# Binding a helix-and-strand surface of D,D-heptose 1,7-bisphosphate phosphatase

The surface in question, on bacterial D,D-heptose 1,7-bisphosphate phosphatase, comprises a long helix, a neighbouring strand and part of another helix. A 63-residue minibinder covers it. All structures and binding outcomes here are computed, not measured.

Target sequence: MSRRAVFADRDGTIIVEKGYLGHPDGVEMIDGALEALGTLQAAGFVIVVVTNQAGIAHGFYSRDDYQAVALRFVEELEAAGIVLDGMYFCPHKPDSCDCRKPSTGMYLRAAKELDIDLAASFYIGDKITDVKPGLVLGGQAILVRTGHGCESESDIPDSVRAVEDLSEASQVIIEEMAGRGDRFLRSPRSGIL

Starting binder: MASREEILERYRRVFRRMARRISGSDEVDEEDISRLAEMFFEDPNMKIRRELTEIARRRRARR

This is the structural model for those sequences.
Amino acid sequence: MSRRAVFADRDGTIIVEKGYLGHPDGVEMIDGALEALGTLQAAGFVIVVVTNQAGIAHGFYSRDDYQAVALRFVEELEAAGIVLDGMYFCPHKPDSCDCRKPSTGMYLRAAKELDIDLAASFYIGDKITDVKPGLVLGGQAILVRTGHGCESESDIPDSVRAVEDLSEASQVIIEEMAGRGDRFLRSPRSGIL
Amino acid sequence: MASREEILERYRRVFRRMARRISGSDEVDEEDISRLAEMFFEDPNMKIRRELTEIARRRRARR
Repeated sequence: MSRRAVFADRDGTIIVEKGYLGHPDGVEMIDGALEALGTLQAAGFVIVVVTNQAGIAHGFYSRDDYQAVALRFVEELEAAGIVLDGMYFCPHKPDSCDCRKPSTGMYLRAAKELDIDLAASFYIGDKITDVKPGLVLGGQAILVRTGHGCESESDIPDSVRAVEDLSEASQVIIEEMAGRGDRFLRSPRSGIL
Repeated sequence: MASREEILERYRRVFRRMARRISGSDEVDEEDISRLAEMFFEDPNMKIRRELTEIARRRRARR
């Protein structure tokens, strides 16, 4: 029984974009991002972070530097009561792997390891490279205008929804789950889920 | 910068707290937590919640 996921980019979507972030002191949560992740997790979504980290291949920071940043990120999530289902990164330079976004390798690995229905899942990020995997995999892509999102918006197909931030993305996702077409709202007295 | 061992100890701490939240119990196997922290440190491309849930399940099974 495959599950629905929310795949989210880290930099520019969950945390403030800092370029090649190689030090944990630079981890800064975007306003509303923790609440959005909490809402999506409470709704039963598999929460997966998918991030390109080519700074490792470029030598701007080491694999250990990535681990220190990742630790600080996970600590911030835990303090807010959020437990990620998975976290996946690509340390490679362009054209040297099948995992670097917009390639789908990290998503395919997550689907196998976490039993995810990729076509029923959401794909959130601030760049065209975050959107394309969602389109290729038959899911629903959402561009956020945080990070590089404003610059990316002219490059996405009209079918891709652009929203202000992860908070708005979570609202859109929850509203779609609640059965905008009435499939999940069968009882007048039931709460919205 | 933080040493490798300092980073590993912080991963142990955060994963312990997560496992307790998932299980609803203060009891977690410290060897399992340490193994998870080392696994994540060596290969951060991994399942997190499922591993934590398995740790909690194994603790319960020991009676």

Each trial makes replacements in the template, the best binder so far.

## Trial 1: M to E at position 18, F to W at position 40

Problem: Is this variant worth pursuing?

Solution: No, predicted binding is worse. In the binder's first helix, M18 packs against target V74, E78 and V83. E18 loses V74 and brings negative charge near E78, a plausible penalty. W40 keeps the contacts of F40 with target Q67 and M87.

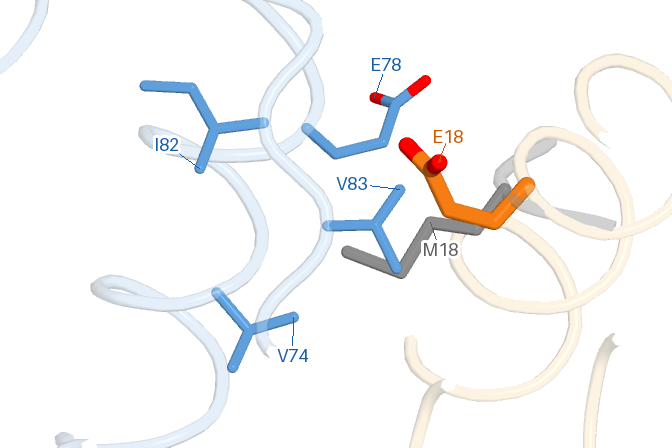
M to E at position 18 beside target V74, E78, I82 and V83, with the old side chain gray, the new orange and the target blue. Dashes in these pictures mark polar contacts in a single prediction; some don't hold up in repeat predictions, and the text doesn't count them.

## Trial 2: V to A at position 14, M to A at position 46

Problem: How is predicted binding affected?

Solution: Negatively. Binder V14 rests on target V74, E75 and E78, whereas the smaller alanine only grazes V74 and E78, which may explain the decline. In the binder's loop, A46 preserves the backbone hydrogen bond to target M87.

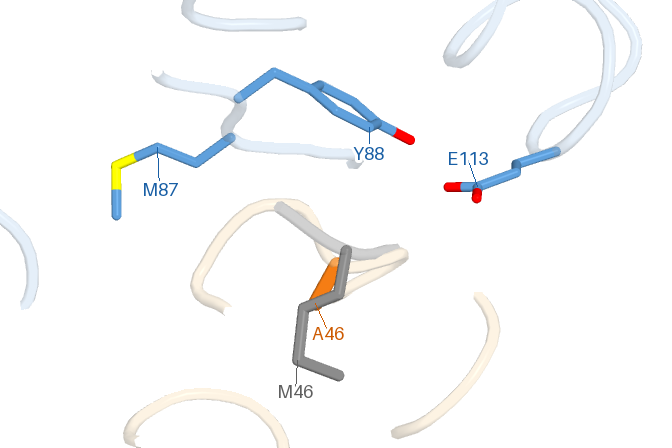
M to A at position 46, near target M87, Y88 and E113.

## Trial 3: R to S at position 21, L to K at position 52

Problem: Should this variant bind worse than the template?

Solution: Yes, far worse, and no reliable pose emerges. Binder R21 forms a salt bridge and a backbone hydrogen bond with target E78, probably beyond serine's reach. K52 also puts charge where leucine brushes target V83. Either could be responsible.

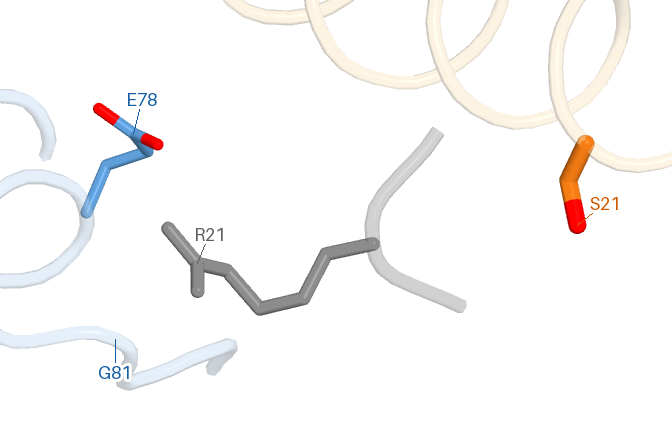
R to S at position 21, overlaid on the template's pose, near target E78 and G81.

## Trial 4: V to N at position 14, I to H at position 48

Problem: True or false: these replacements would boost affinity.

Solution: False; predicted affinity drops sharply, and the binder's placement is uncertain. In the template, V14 packs on the target's long helix and I48 on target L84. Polar side chains may suit these packing sites poorly.

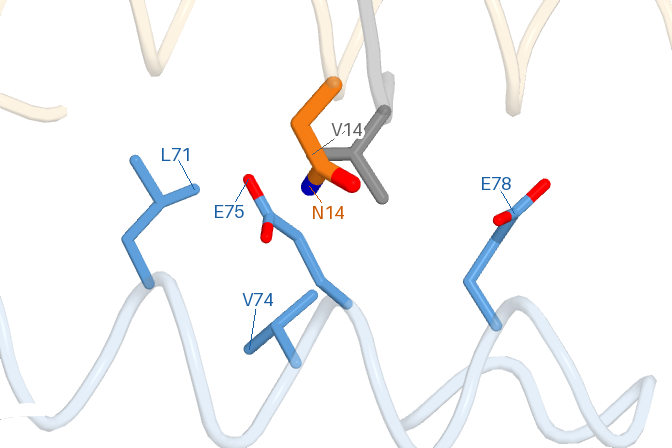
V to N at position 14, near target L71, V74, E75 and E78.

## Trial 5: E to G at position 42, R to E at position 49

Problem: Does this pair merit pursuing?

Solution: No, it is expected to bind worse. R49, in the binder's third helix, packs on target V83 and D85. E49 loses V83 and sets one acid beside another, D85, suggesting repulsion. G42 gains a backbone hydrogen bond to target R63, apparently too little to compensate.

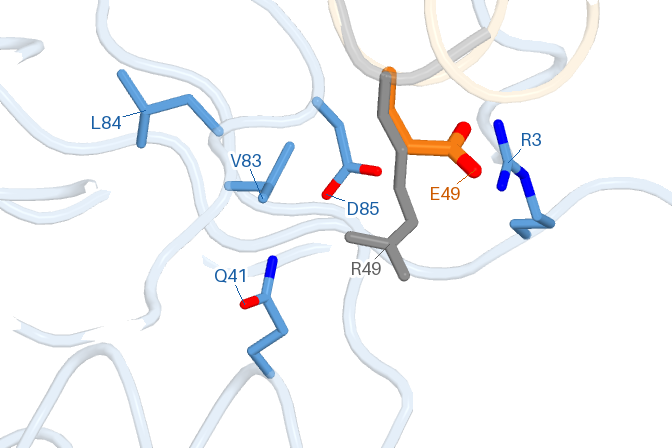
R to E at position 49, near target V83, L84 and D85.

## Trial 6: V to G at position 14, R to A at position 17

Problem: What happens to predicted binding?

Solution: It falls steeply, with no dependable pose. Glycine removes the packing side chain of binder V14 and may loosen its helix, while A17 cannot form arginine's salt bridge to target E78. Their effects cannot be separated.

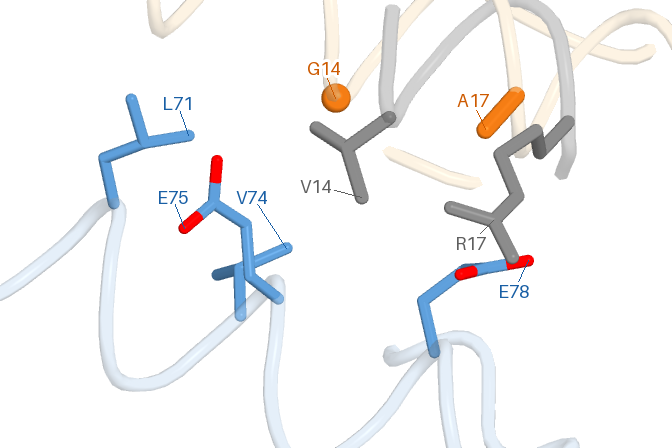
V to G at position 14 and R to A at position 17, near target V74, E75 and E78.

## Trial 7: K to F at position 47, R to F at position 50

Problem: Should we expect weaker binding than the template's?

Solution: Yes, weaker. Binder F47 packs on target E113 and L114, as lysine does. F50, however, makes no lasting contact and cannot donate arginine's hydrogen bonds to the backbone of those residues, the likelier cost.

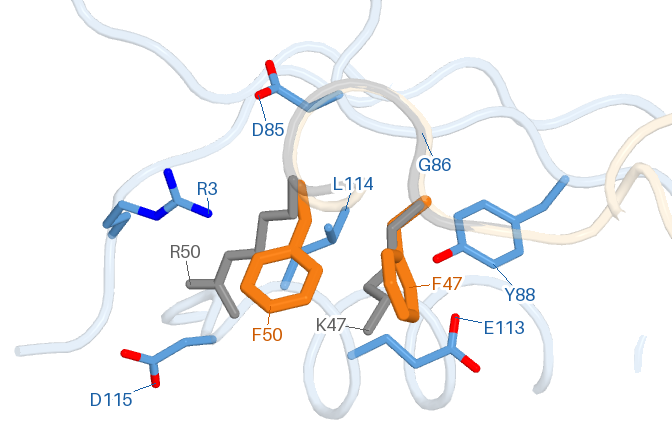
K to F at position 47 and R to F at position 50, near target E113 and L114.

## Trial 8: R to H at position 21, F to S at position 41

Problem: True or false: this pair would raise affinity.

Solution: False; computed affinity goes down. The shorter H21 loses arginine's hold on target E78 and G81. Binder S41 keeps its backbone hydrogen bond to target Q67 but loses the ring's packing. Both losses may matter.

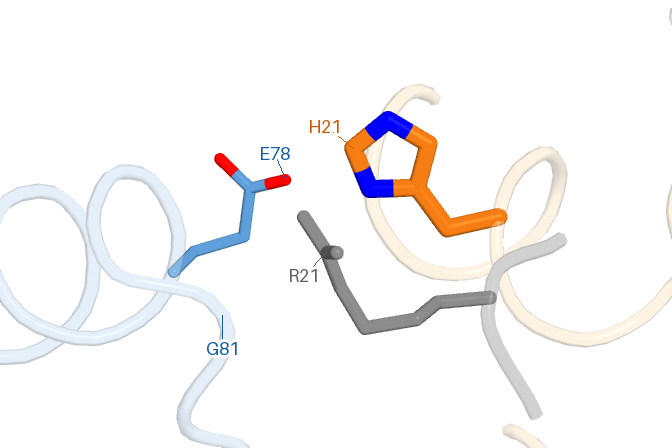
R to H at position 21, near target E78 and G81.

## Trial 9: I to M at position 7, R to E at position 17

Problem: Is this variant worth taking further?

Solution: Yes, predicted binding improves, and it becomes the template. Binder M7 packs on target A68 and L71, like isoleucine, and its flexible chain may fit better. E17 trades a salt bridge for like charge near target E78, so the contacts do not explain the gain.

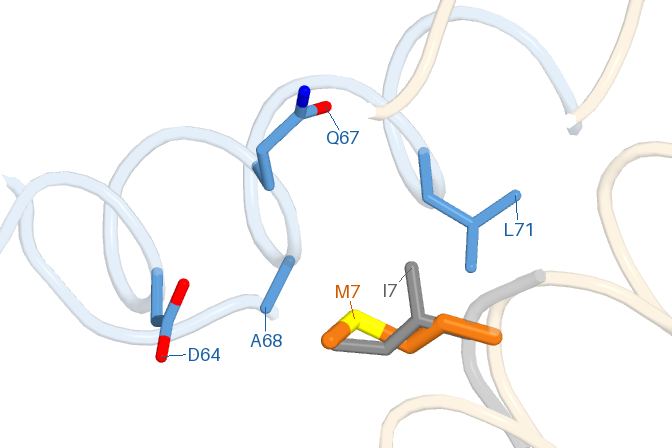
I to M at position 7, near target Q67, A68 and L71.

## Trial 10: M to N at position 7, I to V at position 22

Problem: How does predicted binding respond?

Solution: It weakens. Short, polar N7 only skims target L71 and loses A68, while binder Y11 loses a hydrogen bond to target Q67. V22 gains packing on target V83, which suggests the cost lies at position 7.

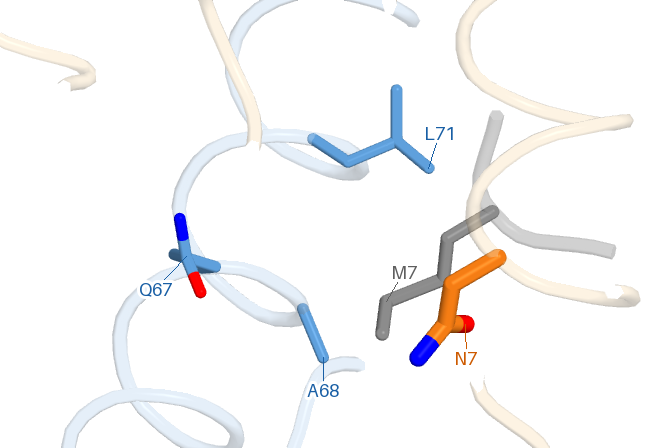
M to N at position 7, near target Q67, A68 and L71.

## Trial 11: R to I at position 49, L to W at position 52

Problem: Is this variant expected to bind worse?

Solution: Yes, much worse, with no trustworthy pose. In this template, R49 forms a salt bridge with target D85 and a hydrogen bond to the V83 backbone. Isoleucine's side chain offers neither, and bulky W52 may crowd the site.

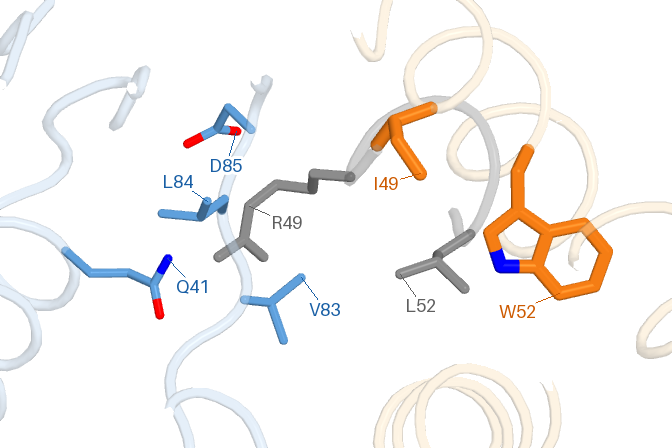
R to I at position 49 and L to W at position 52, overlaid on the template's pose, near target V83, L84 and D85.

## Trial 12: M to I at position 7, A to L at position 19

Problem: True or false: these replacements would strengthen binding.

Solution: False; modelled binding weakens. The restored I7 loses target A68 and only grazes L71. Binder position 19 has no persistent target contact either way, so this supports methionine at 7, although L19 could act through the binder's fold.

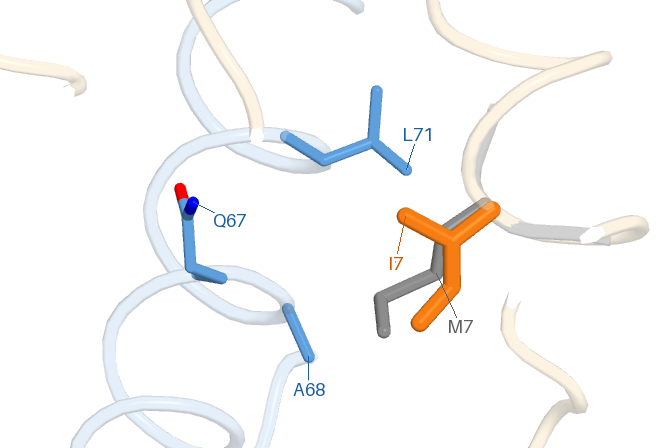
M to I at position 7, near target Q67, A68 and L71.

## Trial 13: Y to R at position 11, F to N at position 40

Problem: Is this pair worth keeping?

Solution: No, predicted binding is far worse. Binder Y11 hydrogen-bonds to target Q67 and the L71 backbone, whereas R11 retains only packing on L71. N40 loses both Q67 and target M87. Removing both rings probably undoes the grip around Q67.

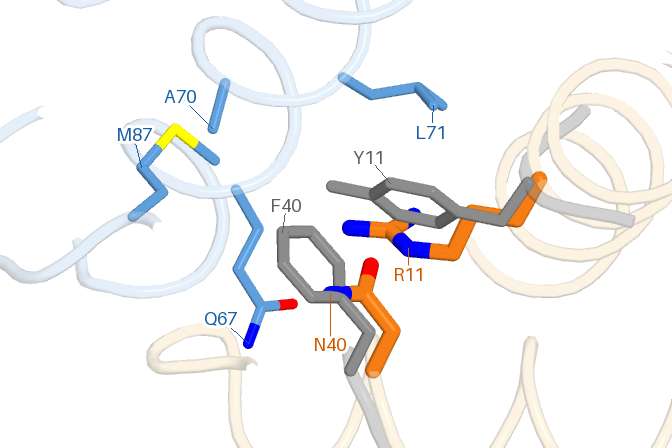
Y to R at position 11 and F to N at position 40, near target Q67, L71 and M87.

## Trial 14: M to Q at position 18, R to K at position 50

Problem: How is computed binding affected?

Solution: Positively, and this becomes the template. Binder Q18 keeps packing on target V83 and adds a hydrogen bond to the I82 backbone, without the charge that E18 brings in trial 1. K50 still bonds to the target's E113 backbone but loses L114. Q18 is the likelier contributor, though it is not tested alone.

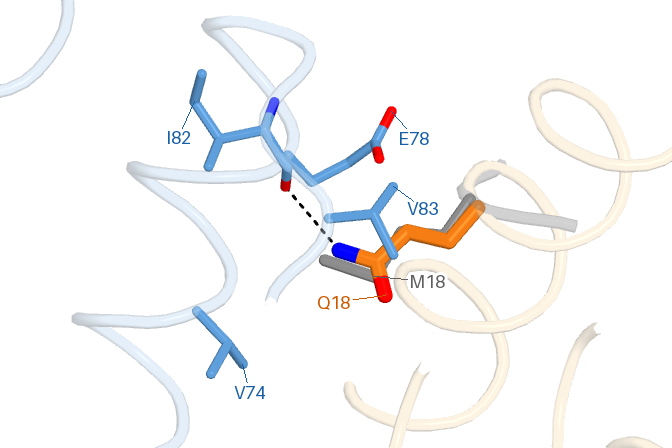
M to Q at position 18, near target V74, E78, I82 and V83.

## Trial 15: M to Y at position 7, F to M at position 40

Problem: Should this variant bind less well than the template?

Solution: Yes, far less well. Binder Y7 keeps target A68 and L71 but loses Q67. Its neighbour Y11 loses its hydrogen bonds to the target backbone, perhaps displaced by the new ring. M40 also gives up packing on target M87.

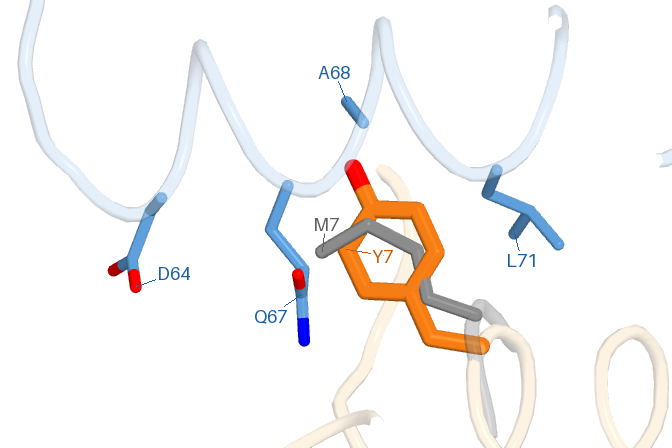
M to Y at position 7, near target Q67, A68 and L71.

## Trial 16: R to K at position 10, F to L at position 40

Problem: True or false: this pair would increase affinity.

Solution: False; predicted affinity falls greatly. Binder K10 stays positive and packs on target L71, yet loses the salt bridge to E75. L40 stays hydrophobic yet loses target M87. Reach and shape seem to matter even in conservative replacements.

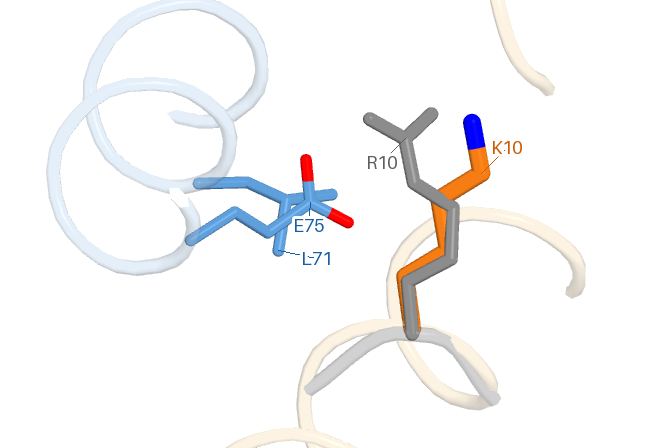
R to K at position 10, near target L71 and E75.

## Trial 17: E to D at position 27, K to P at position 47

Problem: Is this variant worth pursuing?

Solution: Yes, it is predicted to bind better and becomes the template. Binder position 27 makes no sustained target contact, and P47 packs on target E113 and L114 as lysine does. The contacts leave the gain unexplained, though proline may stiffen the loop.

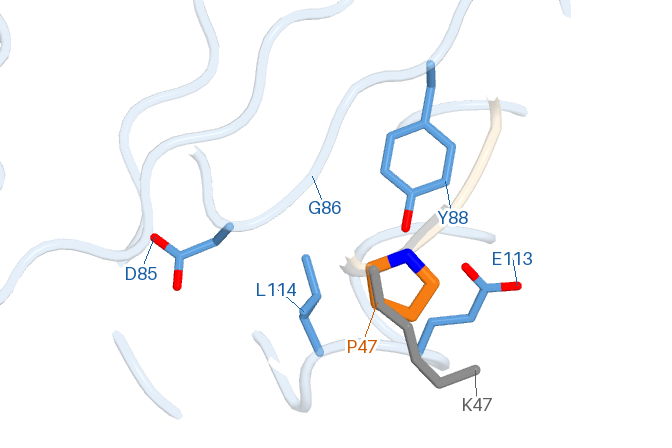
K to P at position 47, near target Y88, E113 and L114.

## What this target wants from a binder

The best design comes from trial 17 and carries M7, E17, Q18, D27, P47 and K50. It is predicted to bind far better than the start, with a confidently modelled interface.

Final binder: MASREEMLERYRRVFREQARRISGSDDVDEEDISRLAEMFFEDPNMPIRKELTEIARRRRARR

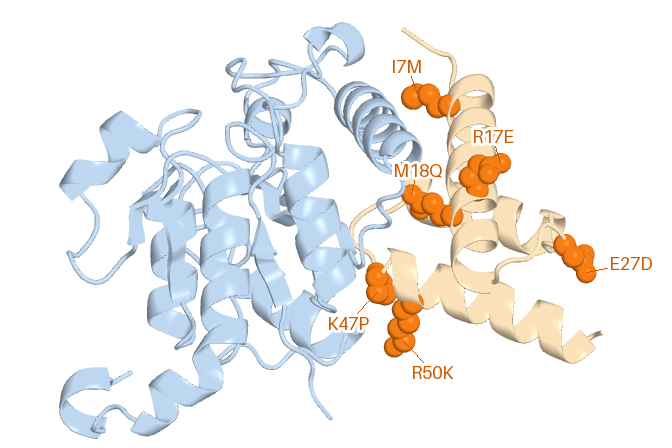
The final complex, with the target pale blue, the binder pale orange and the changed side chains as orange spheres.

Because replacements come in pairs, each preference is an inference. Along the target's long helix, the predictions favor flexible, hydrophobic M7, aromatic hydrogen-bonding Y11 and compact, nonpolar V14. Binder R10 and R21 reach target E75 and E78, while neutral Q18 bonds to the target backbone. Positive charge at binder position 17 appears dispensable.

Toward the target's strand, the predictions favor binder F40 against M87 and F41 against Q67, backbone pairing through binder positions 46, 48 and 49, and R49 beside target D85. Near target E113, they favor P47 followed by a hydrogen-bond donor such as K50.

They disfavor acids at binder positions 18 and 49, small or polar residues at 14, shorter side chains at 10 and 21, and loss of the rings at 11, 40 and 41.